Q: What is the starting design, and how does it sit?

A: The target is a B30.2/SPRY domain-containing protein from Osteoglossocephalai: MTDACQLIPNTLTMNCKLSVSEWGTVVSRTEEPQLCFNHPERFDYWSQVLRREGLAGRSYWEVEWSGTGVDIAVAYKGIRRKGNSNDCRFGSWRLTCSSAGYSVSHGEKETAVDGPRSSTIGVYLDHSAGALSFYSVSEDTMTLLHRVHTSFTEPLYPGFCIWPHASVKLCSELRTEPPPFLPSL

The starting minibinder has 64 residues: GLYNMDDFKKKIQELLDKGELYMISIKKENGKYYVQFDVNDYIETYEVSKKDYEKIKELLKKLQ

Predicted complex (target, then binder):
Amino acid sequence: MTDACQLIPNTLTMNCKLSVSEWGTVVSRTEEPQLCFNHPERFDYWSQVLRREGLAGRSYWEVEWSGTGVDIAVAYKGIRRKGNSNDCRFGSWRLTCSSAGYSVSHGEKETAVDGPRSSTIGVYLDHSAGALSFYSVSEDTMTLLHRVHTSFTEPLYPGFCIWPHASVKLCSELRTEPPPFLPSL
Amino acid sequence: GLYNMDDFKKKIQELLDKGELYMISIKKENGKYYVQFDVNDYIETYEVSKKDYEKIKELLKKLQ
């Protein structure tokens, strides 16, 4: 069943320009007034949010995005939260999705990535292997967009940066393996 | 749902007494109006009247 969404956002970390749906499954950029209580873990400049729980094993999840653009990412818990600082972003591994296509980023490095456009992105993390993979998911097709190979030393928290007039929907189950691959034709 | 502004204020106090209240937001969806409370481990959403939605919206603007 698809009702068990396990990518519950941690609204304590959530920037006050973001709003979460009743079931916790959609995070959107909002212009409506909100009252947000201060907390050391809240992103106060970047429109970002992290998942409540970190991942340290094999995990696969899907994110449906819409609007102008989003970043789909993983980060260590200790990523900087406050201010207009690149450290709030550079410590993460990110796929940026927009009408212009895809790019991947870590640190200051950003690389354009070719791939089929889709509103659904699959993410696979194999923490012990140091592998993080992003996929374009469309109908019965999964296309690898990019794979990161590195050493992960701490649990990784799924996270999102939401651009103006954009949103993400977190309706997929958290699995230990991706679905069987279907090669892009 | 919350039926008036007194219910809204009472709900805020109740949530403050129970635990850490993280966010208060308003939403309009499919012709209906809601207020949402994000609390430590859960999200509570209540339907409100359009009239009360507008009052809450003005209150939240003042408190931002």

Structures and binding outcomes alike are computed, not measured. The binder's first strand pairs with a target strand, Y22 and I24 making backbone hydrogen bonds to target F37 and L35. Its second helix rests on target P33, with K57 forming a salt bridge to target E32.

Q: With D38→S, is the binder predicted to become less sticky?

A: No, stickier, and this variant becomes the parent. On the second strand, aspartate only grazes target T11, M14 and V20, whereas serine hydrogen-bonds to T11. Removing charge from this largely nonpolar patch may also help.

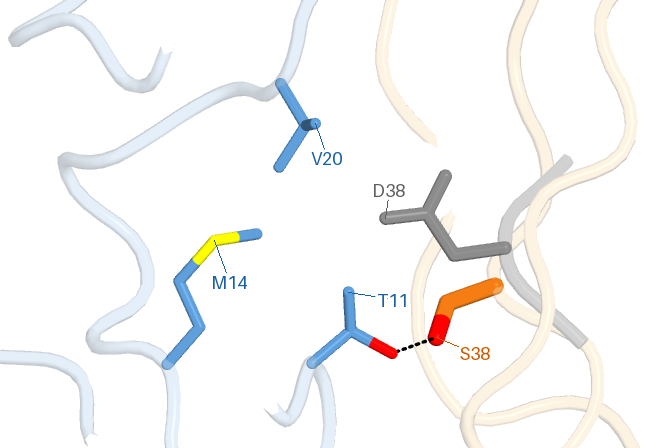
D38→S near target T11, M14 and V20, with the old side chain gray, the new orange and target residues blue. Throughout, dashed lines are the polar contacts of just the one model drawn; a bond that most other predictions lack is treated as absent in the text.

Q: What would you anticipate from I24→W?

A: A large predicted decline. I24 pairs with target L35 and packs against L35 and F37. With tryptophan, no reliable binding arrangement emerges, perhaps because its bulk disrupts strand pairing.

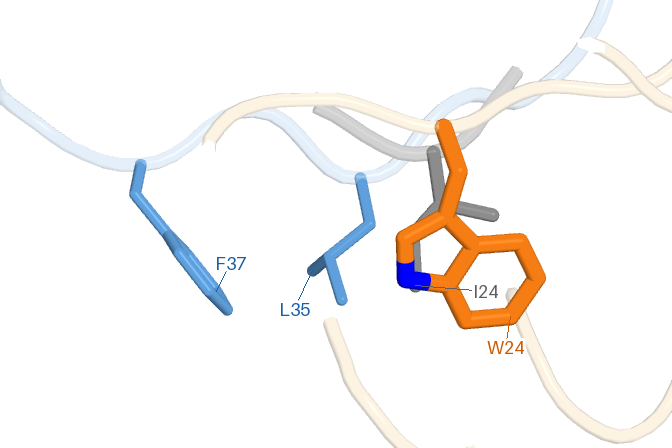
I24→W beside target L35 and F37.

Q: Is binding impaired by L2→P, K9→D, Y22→F and K27→I together?

A: Yes, severely, in the prediction. Positions 2 and 9 make no lasting contact. F22 keeps the pairing with target F37 but loses tyrosine's packing on target L12 and H39 and its backbone bond to target R42. I27 gives up lysine's bond to the target V20 backbone. No single mutation can be blamed.

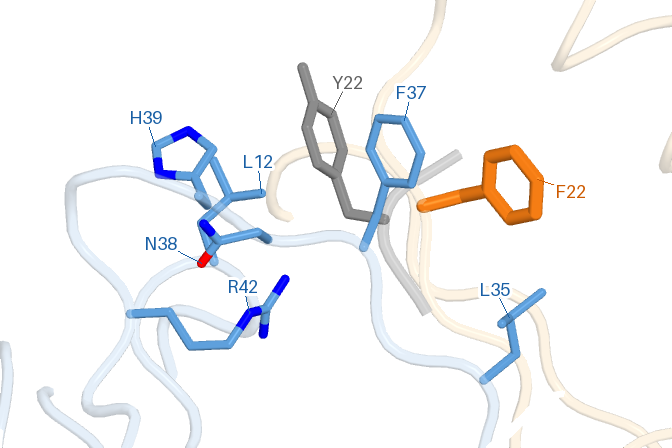
Y22→F among target L12, F37, H39 and R42.

Q: Do M23→N, I26→Y, K27→H and E29→H make it less sticky?

A: Yes, far less, with no dependable complex predicted. All four alter the pairing strand, where M23 packs on target M14 and C36, and I26 on target E32 and P33. Losing that fit could matter, but the cause is unresolved.

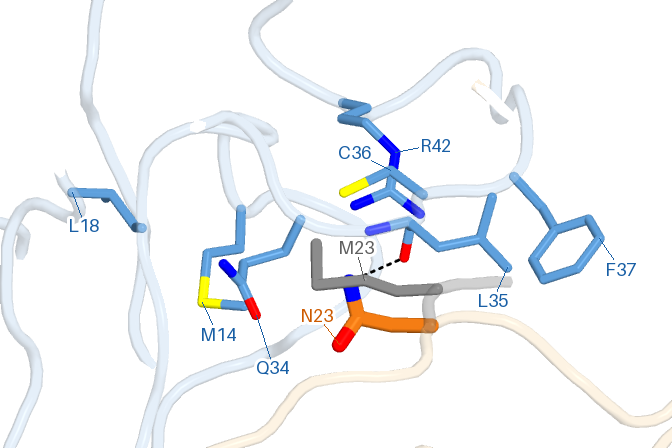
M23→N near target M14 and C36.

Q: What do you expect from K9→D, Y22→F, K27→I and K51→E?

A: A steep predicted decline. Position 51 makes no lasting contact. F22 packs on target F37 but again loses target L12, H39 and R42, and binder S38 again loses its bond to target T11. The three recurring mutations fall under suspicion.

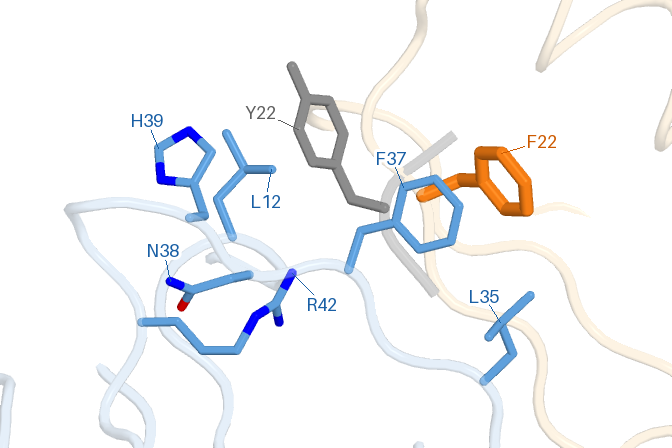
Y22→F beside target L12, F37, H39 and R42.

Q: Does S38→F impair binding?

A: No, predicted binding is preserved, and the parent stays. Phenylalanine trades serine's hydrogen bond for packing on target T11, M14 and V20, while binder D41 loses its salt bridge to target R52. Gains and losses may cancel.

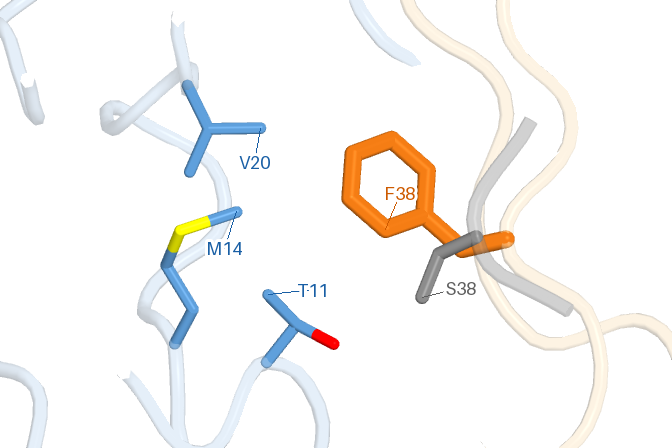
S38→F against target T11, M14 and V20.

Q: Is the L21→F variant less sticky?

A: Yes, by prediction. Leucine, in the loop before the first strand, packs on target F37. Phenylalanine instead lies against target N38 and H39, and binder S38 loses its hydrogen bond. The larger ring may fit less well.

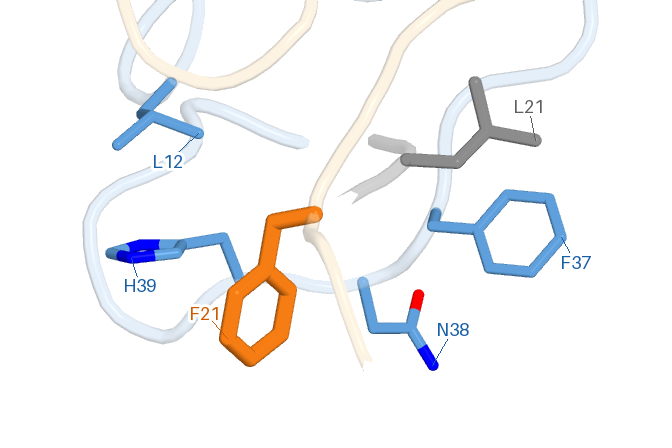
L21→F near target F37, N38 and H39.

Q: What would D41→N do?

A: Essentially nothing to predicted binding, so it is not kept. This loop residue still packs on target L12, exchanging the salt bridge with target R52 for a backbone bond to target T11. That charge pair seems dispensable.

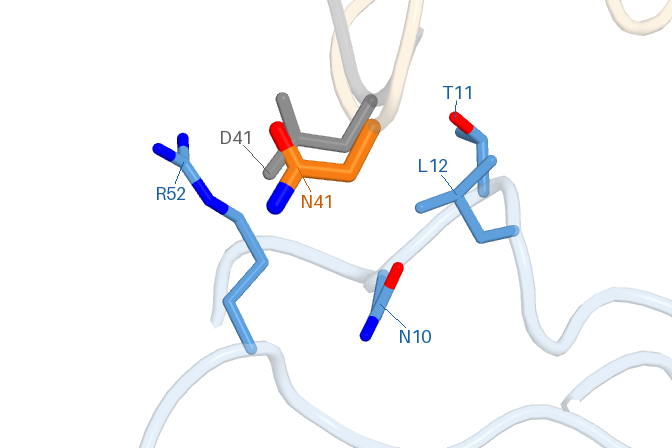
D41→N near target T11, L12 and R52.

Q: Do K27→G, Y42→E, Y53→F and K61→R impair binding?

A: No, it is predicted to hold, and the parent stays. G27 and F53 lose hydrogen bonds to target V20 and E32, respectively. On the third strand, E42 gains a salt bridge to target R52, possibly compensating, while R61 packs on target P33 as lysine does.

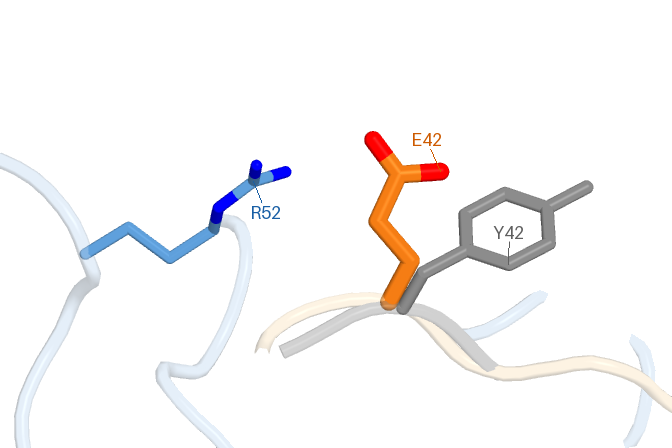
Y42→E beside target R52.

Q: With just K9→D and K27→I, is it less sticky?

A: No, it is predicted to be stickier, and both carry forward. The contacts don't explain why: D9 has no lasting partner, and I27 merely brushes target V20, losing lysine's bond. Isoleucine does generally suit strands. The result points to Y22→F in the earlier losses containing this pair, though it was never tried alone.

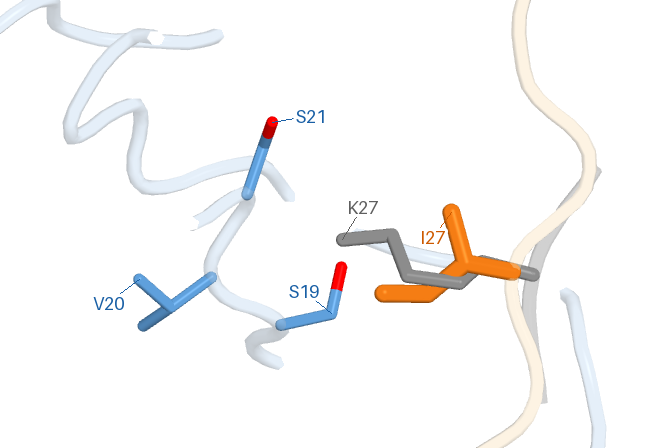
K27→I near target S19, V20 and S21.

Q: What would you anticipate from Y22→N with I26→V?

A: Essentially no predicted change, so the parent stays. N22 keeps the backbone bonds and the packing on target L12, loses target H39, and adds hydrogen bonds to target R42 and the target T11 backbone. The shorter V26 hardly reaches target E32 and P33, perhaps offsetting those gains.

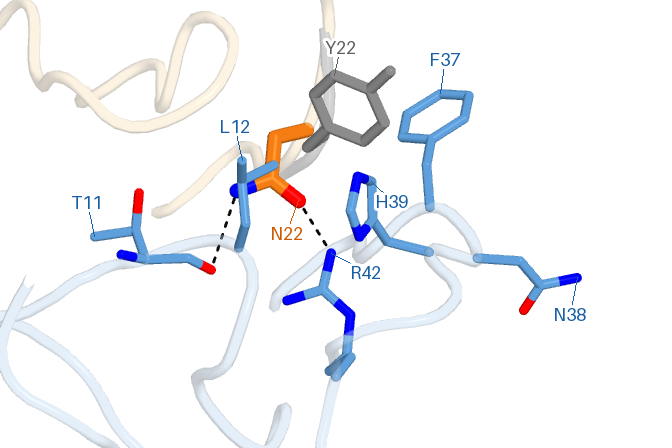
Y22→N among target T11, L12, F37 and R42.

Q: Is binding impaired by Y22→L, S25→D, I26→L and I27→T?

A: Yes, the predicted loss is large. L22 keeps its backbone bonds but leaves target L12 and H39. L26 loosens against target E32 and P33, and T27 makes only glancing contact. D25 gains a bond to target S19. Position 22 may prefer a polar group, but the effects are entangled.

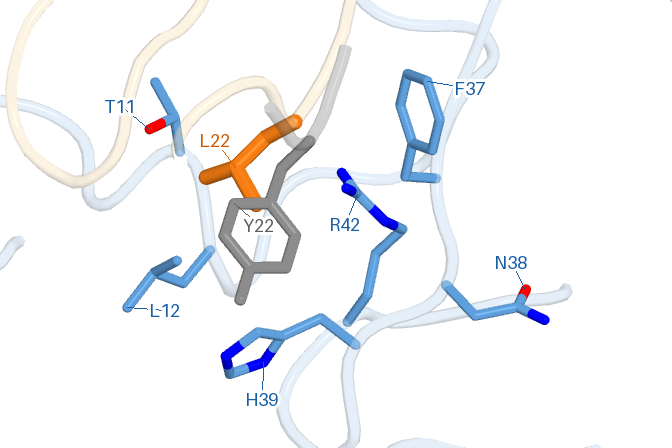
Y22→L near target L12, F37, H39 and R42.

Q: Do S38→R and E44→R leave it less sticky?

A: Yes, much less in the prediction. R38 packs on target T11 and M14 and bonds to the target L18 backbone, while binder M23 shifts from target M14 to C16. Position 44 has no lasting contact. A charge at 38 may again be unwelcome, although E44→R could contribute.

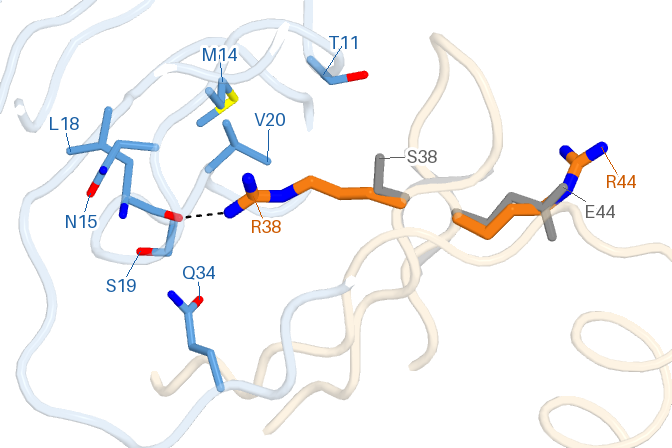
S38→R and E44→R, with target T11, M14 and L18.

Q: What do you expect from I12→F, Y22→N, M23→Q and S38→F?

A: A predicted improvement, and all four enter the parent. F12 reaches from the first helix to target L35, a contact isoleucine lacks. N22 regains its extra hydrogen bonds, and Q23 leaves target M14 but keeps C36 and also bonds to target R42. F38 covers target T11, M14 and V20. The amides plausibly suit arginine while the rings bury nonpolar surface, but the credit belongs to the set.

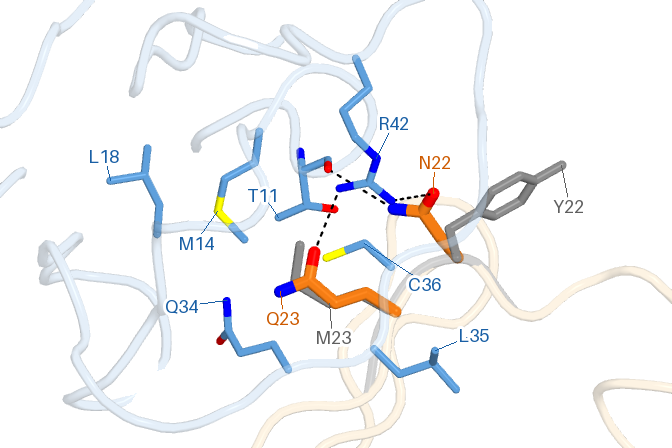
Y22→N and M23→Q near target T11, M14, C36 and R42.

Q: Do L16→Y and E29→H impair binding?

A: Yes, heavily, as modelled. On the first helix, Y16 packs on target F37 as leucine does. H29 still hydrogen-bonds to target E22 and removes a like-charge pairing. Binder N22 loses its packing on target L12, but the contacts hardly explain so large a drop.

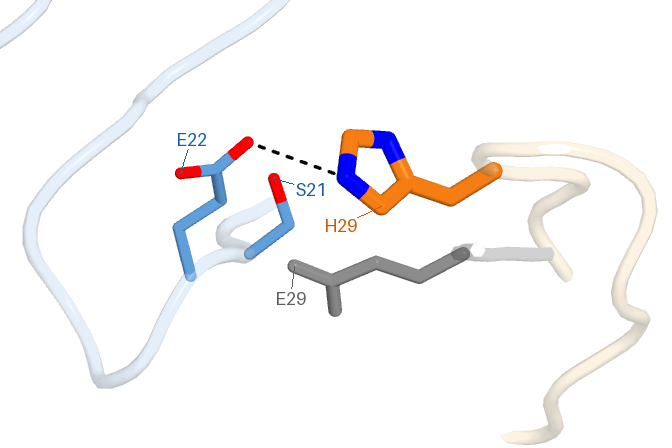
E29→H beside target S21 and E22.

Q: With K11→I and L21→F, is it less sticky?

A: Yes, predicted binding falls. Position 11 has no lasting contact either way. F21 stays on target F37 this time, but neighboring N22 loses its side-chain bond to target R42. As before, the ring may disturb nearby contacts.

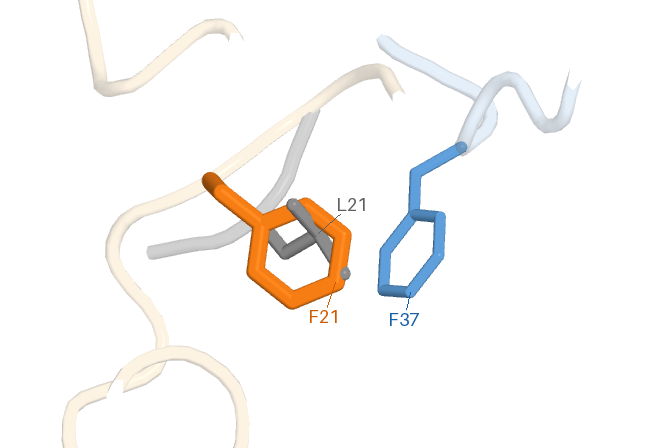
L21→F against target F37.

Q: Which design comes out best?

A: The one carrying K9→D, I12→F, Y22→N, M23→Q, K27→I and D38→F. It is predicted to bind far better than the start, with a confidently modelled interface: GLYNMDDFDKKFQELLDKGELNQISIIKENGKYYVQFFVNDYIETYEVSKKDYEKIKELLKKLQ

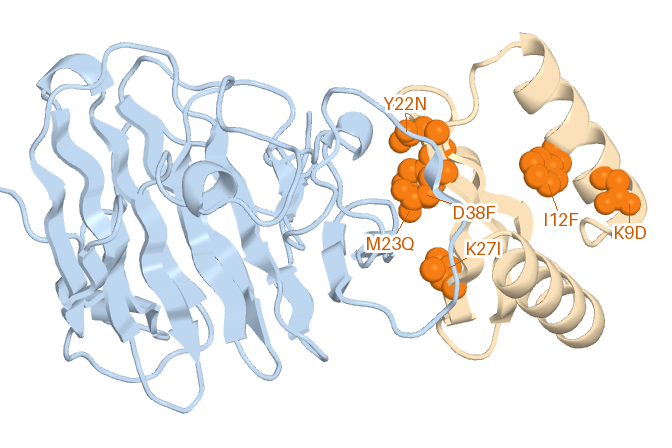
The final complex, target pale blue and binder pale orange, with side chains that differ from the start as orange spheres.

Q: What does this target want from a binder?

A: The predictions favor a strand paired with target L35 and F37 through binder positions 24 and 22, with isoleucine at 24. Position 22 does best with asparagine or tyrosine, and in the best design N22 and Q23 both hydrogen-bond to target R42. Around that strand, binder F12, L16 and L21 cover target L35 and F37, while the second helix holds target E32 and P33. Position 38 favors an uncharged residue, serine or phenylalanine, facing target T11, M14 and V20. The salt bridge from 41 and lysine's bond from 27 appear optional.

The predictions discourage tryptophan at 24 and phenylalanine at 21. More tentatively, because other mutations accompanied them, they also discourage phenylalanine or leucine at 22, arginine at 38, and tyrosine at 16 together with histidine at 29.